The binder covers a patch of ribose 5-phosphate isomerase B, from Bacteria candidate phyla, formed by a helix near the N-terminus, the start of a later helix and the loops beside them. All structures and binding outcomes here are computed predictions, not measurements.

Target sequence: MLYLGADHRGFALKESLKRYLAKQGVAFEDLGAASLVPGDDYVDYGLAVAKAVANDPEAHKGVLICGSGIGMSIVANKIKGARAALVTELRQAVAARTDDDSNVLVLEADATTPDRGIEIAEKWLNTSFSGAESHQRRLDKIKELEEGSFC

Starting minibinder, 63 residues: MSEIAQIYDDYMRLQIAMLLARADTPETRALAREYEAAAPRLSARERYERYNDRLVELMRKYQ

Predicted starting complex, target first:
């Protein structure tokens, strides 16, 4: 399942992406905001999406959007099993999937045109994890960290 | 109207609506009016390029 979340600064880009996904026949669940909520807090949506993804990190994906993308990245990465990547370039969308098996995409609304944001999301969603030994080994170390005394 | 122009207009109008819902002031109303008044002369993408930085600045001011 694909989950979407954005605060007031990311709301319009999320709605642009939803329109694109609907046209492509891609199923998604919008975890908020569902309407204009001026001044809302990105933490609420970041937590909701990251937890939903973490329920099945190999099958679920998420897209989170706020002004800079930094806050959403921080929140999502505090949730065990979520691997959030802030992506501003197409090259990074590919690397985030192939190298790091990211399951949460984060977009920066302030500096991303709506068509560019859609393009990044499309590329990220359609790129597979490499399965390379070195990439998997690094992911396994991250999993050990999440299961250790630091989590 | 082209699909790209629609994407940009829908985006900018939602962002301006969000800003006005947060702060309905002379400066936020001026942005809204200027964005729409430029439509006869400028494409939706050109209006994004012209007004987006000011939109982001105002959204930061009133967040």
């Amino acid at each position: 399942m694909l989950y979407l979340g954005a605060d007031h600064r990311g709301f319009a880009l999320k709605e642009s992406l939803k329109r694109y996904l609907a046209k492509q026949g891609v199923a998604f669940e919008d975890l908020g905001a569902a309407s204009l909520v001026p001044g809302d807090d990105y933490v609420d949506y970041g937590l909701a999406v990251a937890k939903a993804v973490a329920n099945d990190p190999e099958a679920h994906k998420g897209v989170l959007i706020c002004g800079s993308g930094i806050g959403m990245s921080i929140v999502a990465n505090k949730i065990k099993g979520a691997r959030a990547a802030l992506v501003t370039e197409l090259r990074q969308a590919v690397a985030a999937r192939t190298d790091d098996d990211s399951n949460v995409l984060v977009l920066e609304a302030d500096a991303t045109t709506p068509d560019r944001g859609i393009e990044i999301a499309e590329k990220w969603l359609n790129t597979s994890f490499s399965g390379a030994e070195s990439h998997q080994r690094r992911l396994d170390k991250i999993k050990e960290l999440e299961e250790g005394s630091f989590c | 109207m082209s699909e790209i122009a629609q994407i940009y207009d829908d985006y900018m109008r939602l962002q301006i609506a969000m800003l006005l819902a947060r702060a309905d002031t002379p400066e936020t109303r001026a942005l809204a009016r200027e964005y729409e008044a430029a439509a006869p002369r400028l494409s939706a993408r050109e209006r994004y390029e012209r007004y987006n930085d000011r939109l982001v600045e105002l959204m930061r001011k009133y967040q």

The target's Phe11, Ala12, Leu13 and Pro114 give the patch a nonpolar centre. Its His8, Arg9 and Leu36 to Gly39 loop line one side, while its Arg19, Lys23, Asp110 and Asp115 add charges around the edge. The binder meets this surface with helices 1 and 3. Each trial mutates the working design, the best binder so far.

## Trial 1: Ala21→Glu

Versus the working design, the Ala21→Glu variant is probably a far weaker binder. Ala21, on helix 1, only grazes the target's Pro38, and with glutamate no reliable binding mode emerges. A longer, charged side chain may fit poorly beside the proline ring. Alanine stays.

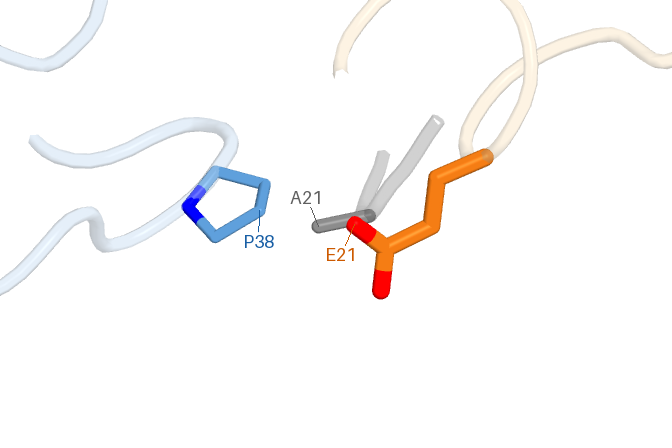
Ala21→Glu near target Pro38, with the old side chain gray, the new one orange and the target blue. Here and below, any dashes link polar atoms that lie close in one sampled model; the text goes by what most predictions agree on, which may be fewer bonds.

## Trial 2: Gln15→Arg and Val56→Ile

Introducing Gln15→Arg and Val56→Ile sharply lowers predicted affinity. Gln15 on helix 1 lies against the target's Ala12, and Val56 on helix 3 against its Asp110. The variant cannot be placed with confidence and is dropped. Arginine might be repelled by the target's nearby Arg9, but this trial does not separate the mutations.

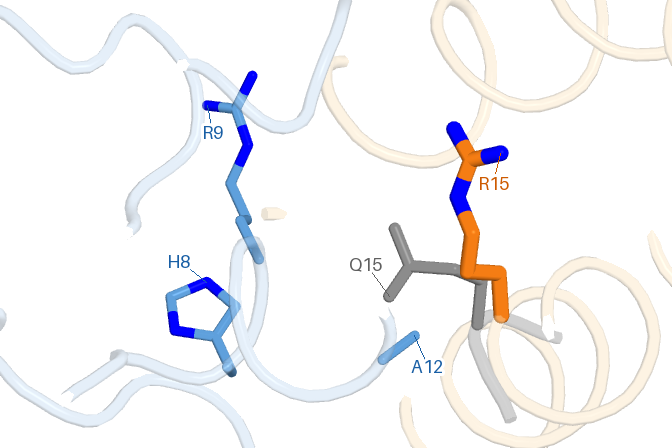
Gln15→Arg with target His8, Arg9 and Ala12.

## Trial 3: Met18→Trp and Val56→Ala

Here Met18→Trp and Val56→Ala are examined, and modelled binding is diminished. Met18, on helix 1, nestles among the target's His8, Phe11, Leu36 and Pro38, whereas tryptophan keeps only Leu36 and Pro38. Ala56 has no stable partner, and the binder's Met59 leaves target Arg9. Lost packing on either helix could be responsible, and neither mutation is kept.

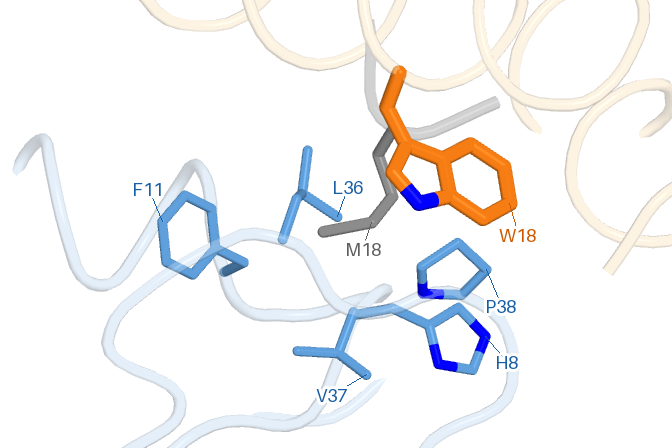
Met18→Trp with target His8, Phe11, Leu36, Val37 and Pro38.

## Trial 4: Met18→Tyr

With Met18→Tyr included, the binder is expected to fall far short of the working design. No dependable complex is found. Flexible methionine can presumably follow the recess between the target's Phe11 and the neighbouring loops in a way a rigid ring cannot, and it remains in place.

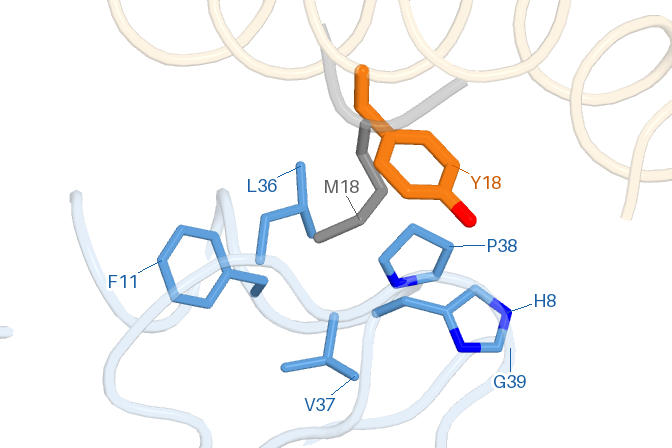
Met18→Tyr with target His8, Phe11 and Leu36 to Gly39.

## Trial 5: Arg45→Ala

Against the working design, the Arg45→Ala variant is predicted to be much the weaker binder. Arg45, on helix 3, forms a salt bridge with the target's Asp115. Alanine cannot pair with that charge, which may be why the binder's placement becomes uncertain. Arginine is retained.

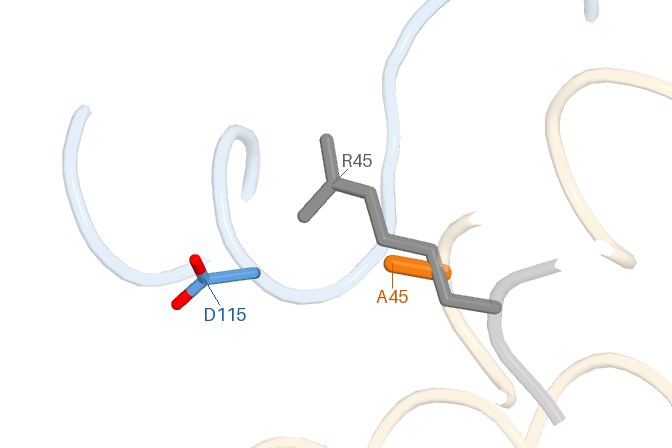
Arg45→Ala with target Asp115.

## Trial 6: Tyr8→Arg

Introducing Tyr8→Arg greatly lowers computed affinity. Tyr8, on helix 1, lies across the target's Thr113, Pro114 and Asp115 and hydrogen-bonds to that aspartate. Arginine could in principle pair with the acid, yet it yields no convincing complex, suggesting that charge cannot replace the ring's fit. Tyrosine stays.

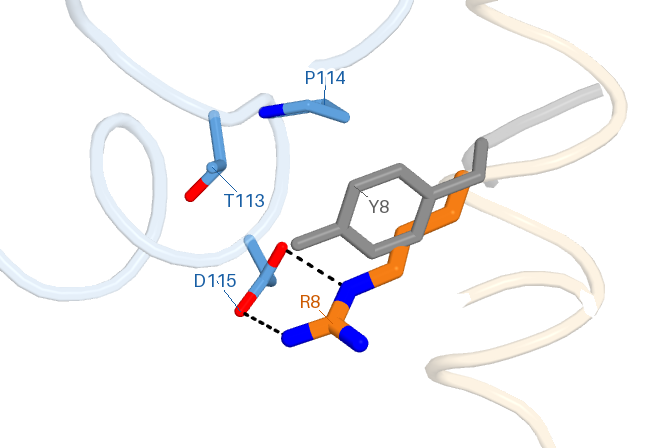
Tyr8→Arg with target Thr113, Pro114 and Asp115.

## Trial 7: Tyr48→Phe

This trial examines Tyr48→Phe, and predicted binding is severely diminished. Tyr48, on helix 3, rests against the target's Thr113 and Pro114. Removing just its hydroxyl leaves the binder without a trustworthy position. That group shows no hydrogen bond to the target, so the contacts do not explain the loss. The mutation is discarded.

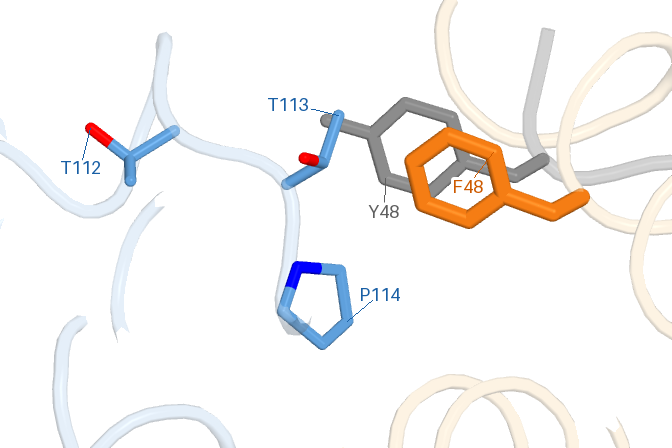
Tyr48→Phe with target Thr112, Thr113 and Pro114.

## Trial 8: Tyr11→Met

As long as it carries Tyr11→Met, the binder is expected to underperform the working design. Tyr11, on helix 1, spans the target's Ala12, Leu13 and Pro114, while methionine reaches only Ala12.

The binder shifts: its Ile7 moves from target Pro114 to Phe11 and Ala12, and its Ile4 meets target Glu15. Its Glu3 loses the salt bridge to target Lys23, and its Tyr8 leaves target Thr113. The ring of Tyr11 seems to hold the helix in register, and it is kept.

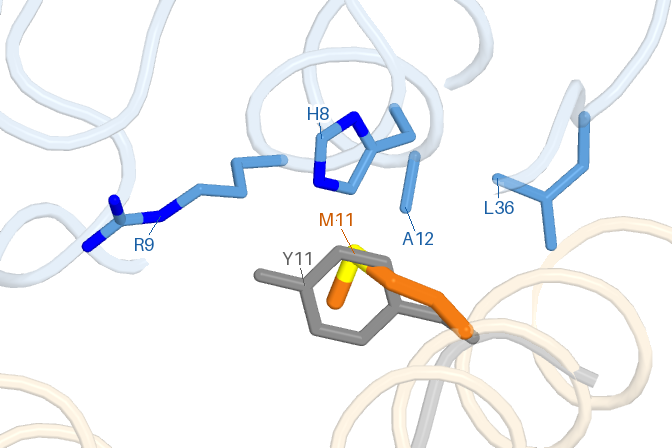
Tyr11→Met, with the old binder laid onto the new pose, near target His8, Arg9, Ala12 and Leu36.

## Trial 9: Glu3→Asn and Arg60→Ala

The variant with Glu3→Asn and Arg60→Ala is predicted to bind far more weakly than the working design. Glu3 on helix 1 pairs with the target's Lys23, and Arg60 on helix 3 with its Asp110, though close to its like-charged Arg9. The variant has no clear binding mode and is set aside. Losing the salt bridges may outweigh any relief of repulsion, but each mutation's share is unknown.

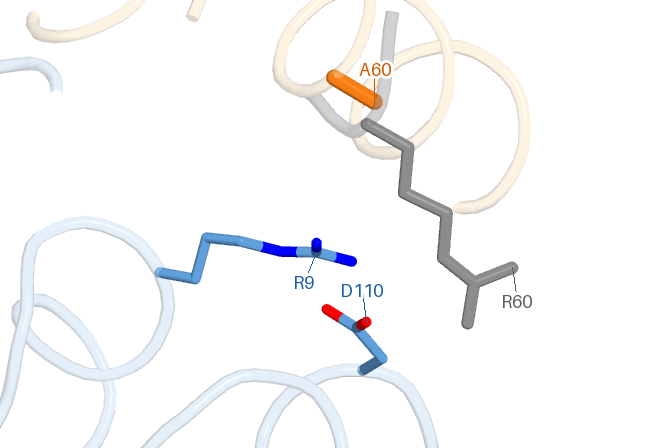
Arg60→Ala with target Arg9 and Asp110.

## Trial 10: Leu14→Trp and Met18→Gln

Introducing Leu14→Trp and Met18→Gln steeply lowers modelled affinity. Leu14, on helix 1, fits against the target's Phe11, Ala12 and Glu15, a turn away from the binder's Met18. Extra bulk at 14, a polar amide at 18, or both could explain why no reliable complex appears. Neither goes forward.

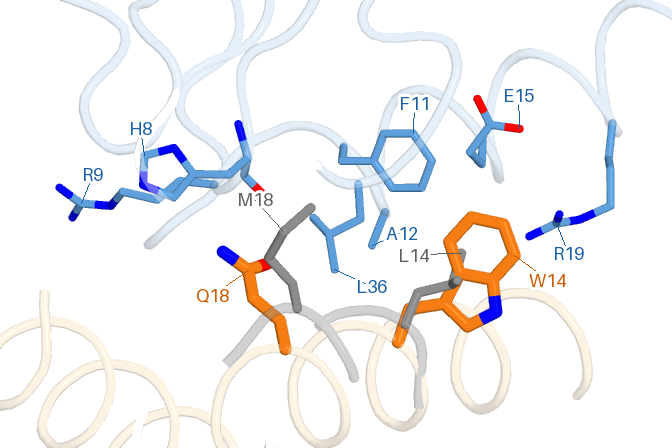
Leu14→Trp and Met18→Gln with target His8, Arg9, Phe11, Ala12, Glu15, Arg19 and Leu36.

## Trial 11: Tyr8→Thr

Here the mutation is Tyr8→Thr, and computed binding is greatly diminished, with the docking left uncertain. Threonine retains a hydroxyl but is probably too short to cover the target's Thr113 and Pro114 while reaching its Asp115. The working design is unchanged.

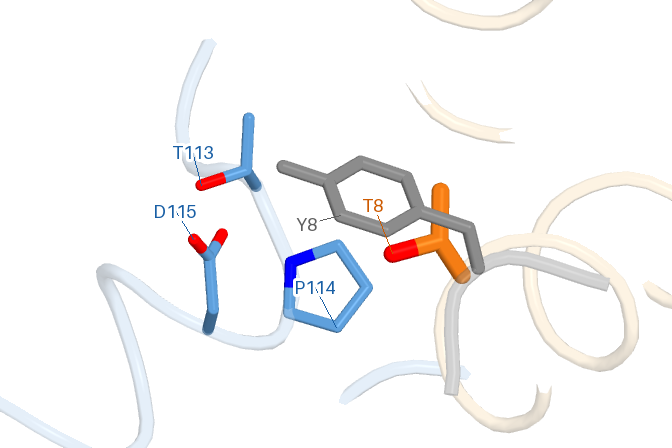
Tyr8→Thr with target Thr113, Pro114 and Asp115.

## Trial 12: Tyr8→Val

With Tyr8→Val in place, the binder is predicted to trail the working design. Valine still touches the target's Pro114 but gives up its Thr113 and Asp115, hydrogen bond included. The binder's Ile4 picks up target Asp115, yet Leu14 loses target Glu15, and Met18 loses target His8 and Pro38. A small nonpolar group appears to do only part of tyrosine's job, and it is not adopted.

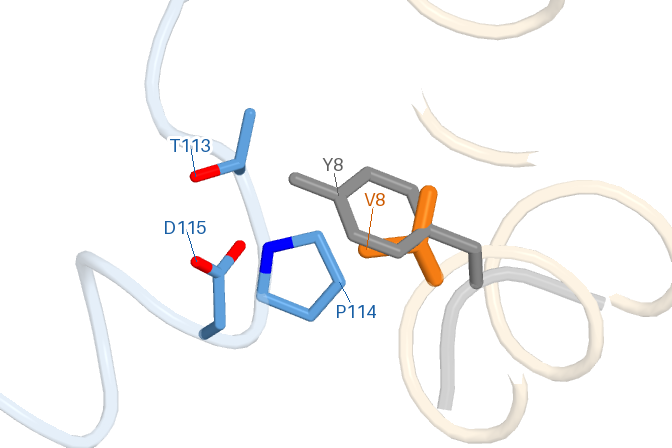
Tyr8→Val with target Thr113, Pro114 and Asp115.

## Trial 13: Ile4→Lys and Met18→Ala

Versus the working design, the variant with Ile4→Lys and Met18→Ala is modelled as a much weaker binder. Ile4, on helix 1, only brushes the target's Asp115, whereas Met18 fills the recess by its Phe11. Emptying that recess could explain the lack of a credible complex, although the lysine may contribute. Both are dropped.

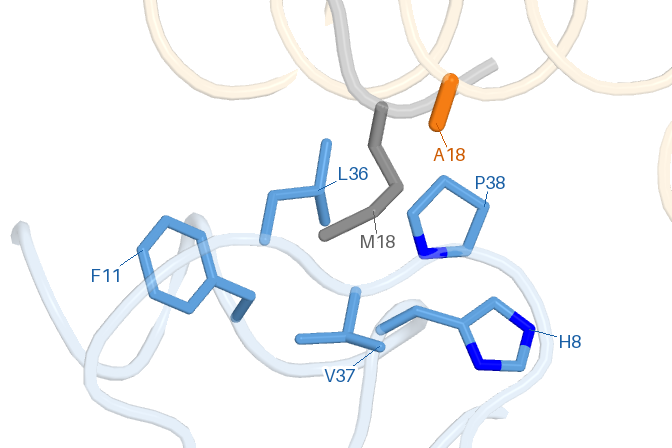
Met18→Ala with target His8, Phe11, Leu36, Val37 and Pro38.

## Trial 14: Tyr8→His

Introducing Tyr8→His into the binder drastically lowers its predicted affinity, and no dependable placement remains. Histidine is aromatic and can hydrogen-bond, but its smaller, more polar ring probably cannot span the target's Thr113 to Asp115. Tyrosine is retained.

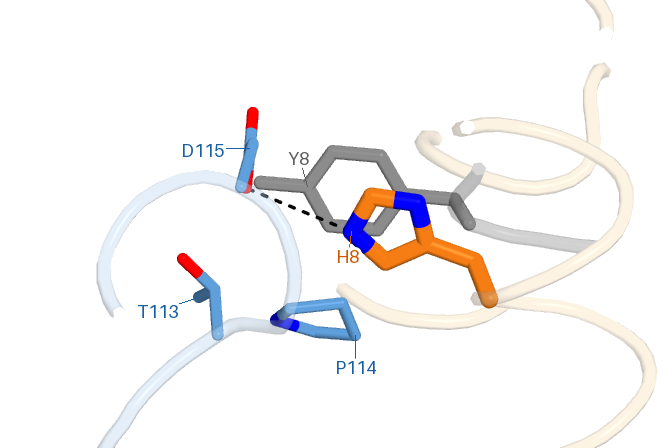
The binder's Tyr8→His with target Thr113, Pro114 and Asp115.

## Trial 15: Arg22→Tyr and Val56→Ile

Here Arg22→Tyr and Val56→Ile are examined, and predicted binding is enhanced. Arg22, on helix 1, touches only the target's Pro38. Tyrosine lies against its His8, Pro38 and Gly39, hydrogen-bonding to His8 and the Gly39 backbone. Ile56 keeps valine's contact with target Asp110, while the binder's Met59 slips away from target Arg9.

Wider coverage of the loops is a plausible cause, though neither mutation is tested alone. Both enter the working design.

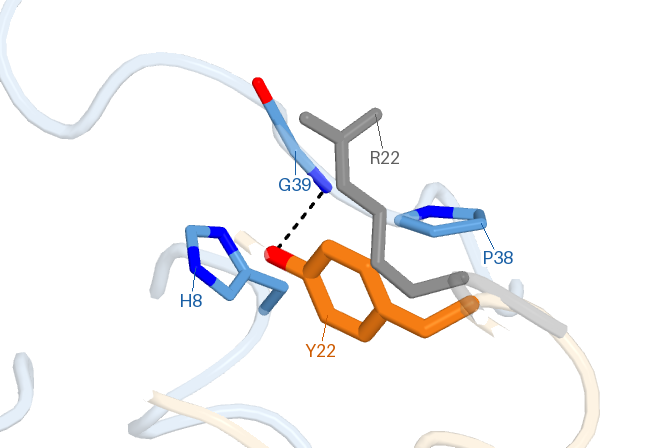
Arg22→Tyr with target His8, Pro38 and Gly39.

## Trial 16: Glu3→Arg and Leu14→Phe

Carrying Glu3→Arg and Leu14→Phe, the binder is expected to lag far behind the new working design. Arginine turns the salt bridge with target Lys23 into a likely repulsion, and phenylalanine may crowd the target's Phe11, Ala12 and Glu15. Either could account for the unresolved binding mode, and neither is kept.

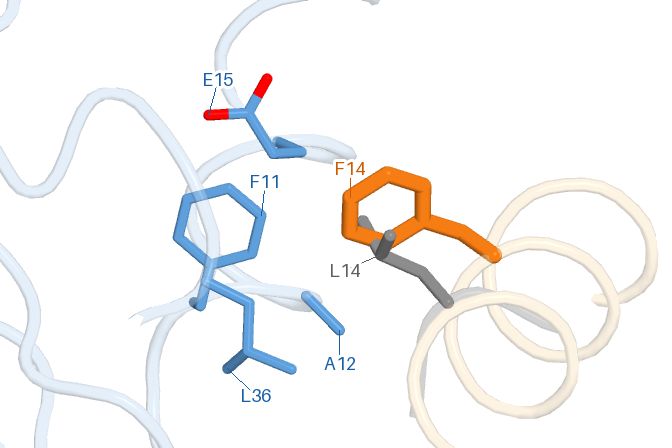
Leu14→Phe with target Phe11, Ala12, Glu15 and Leu36.

## Trial 17: Ala21→Glu beside Tyr22

Versus the working design, the Ala21→Glu variant is again predicted to be far weaker. Ala21 now sits against the target's Pro38, whereas glutamate makes no lasting contact. The binder's Met18 also loses that proline, and its Tyr22 gains target Leu36 but forfeits the hydrogen bonds to target His8 and Gly39. Glutamate seems to disturb the fit along this loop, and alanine stays.

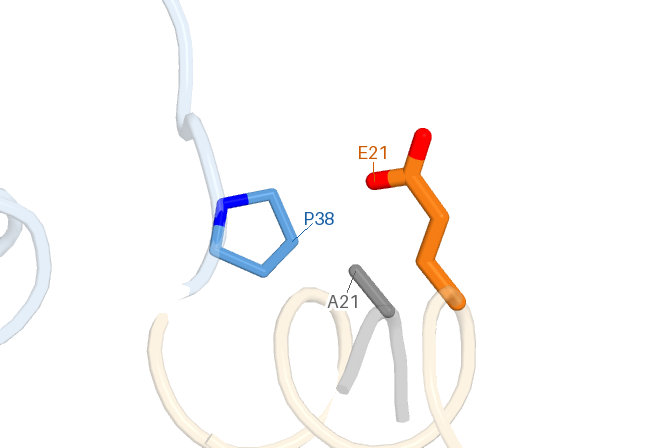
Ala21→Glu with target Pro38.

## Trial 18: Tyr22→Phe

Introducing Tyr22→Phe raises predicted affinity. The ring still covers the target's His8, Pro38 and Gly39, although the hydrogen bonds disappear and the binder's Leu14 loses target Phe11. The contacts alone do not explain the gain; perhaps the hydroxyl's bonds fail to repay the cost of taking it out of water. Phe22 joins the working design.

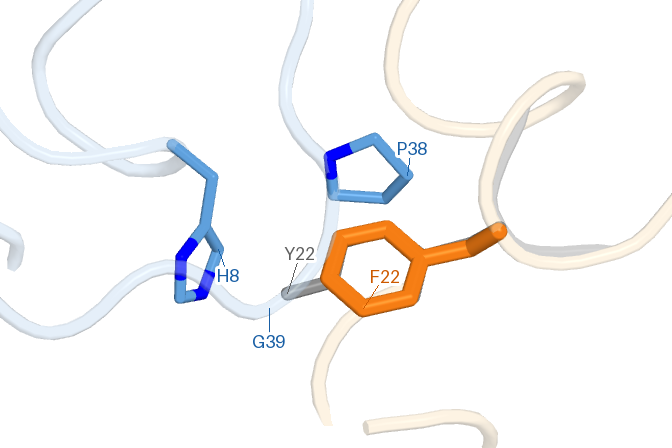
Tyr22→Phe with target His8, Pro38 and Gly39.

## Trial 19: Met59→Phe

This trial examines Met59→Phe, and modelled binding is enhanced. Met59, on helix 3, hardly reaches the target's Arg9, while phenylalanine lies against both that residue and target His8. The binder's Leu14 regains target Phe11, and its terminal Gln63 gives up hydrogen bonds to target His8 and Arg9. Ring packing against these flat side-chain groups appears to outweigh the lost bonds. Phe59 is kept.

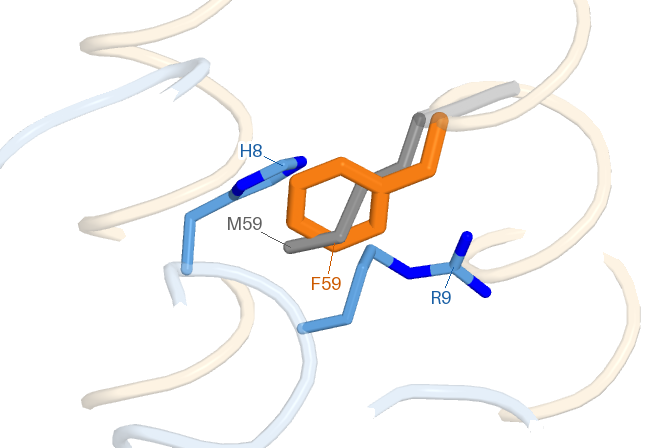
Met59→Phe with target His8 and Arg9.

## What the predictions favor

The best design carries Arg22→Phe, Val56→Ile and Met59→Phe. It is predicted to bind far better than the starting design, and its interface is modelled with confidence.

Final sequence: MSEIAQIYDDYMRLQIAMLLAFADTPETRALAREYEAAAPRLSARERYERYNDRLIELFRKYQ

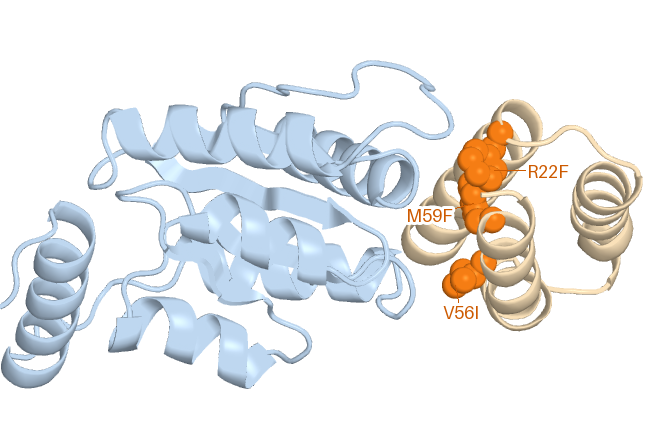
The final complex, with the target pale blue, the binder pale orange and side chains that differ from the start as orange spheres.

At the centre, the predictions favor tyrosines at binder positions 8, 11 and 48, gathered around target Pro114, with Tyr8 also bonding to target Asp115. Every replacement tried at these positions lowers predicted binding. Leu14 and flexible Met18 suit the surface around target Phe11, although only Met18→Tyr tests either position alone.

Around the target's His8, they favor nonpolar rings: Phe22 toward its Pro38 and Gly39, and Phe59 toward its Arg9. Both improve modelled binding even as hydrogen bonds are lost. Small Ala21 fits beside target Pro38, and Ile56 is compatible with target Asp110, though its own benefit is unknown.

At the edge, they favor keeping the binder's charges. Glu3, Asp10 and Arg60 pair with target Lys23, Arg19 and Asp110 respectively, though none is tested in isolation. Arg45 is preferred to alanine, even though its salt bridge is not among the final contacts.

The changes to avoid, by these predictions, are replacing the central tyrosines, placing glutamate at 21 and, probably, putting bulky rings at 14 or 18 or removing or reversing the edge charges.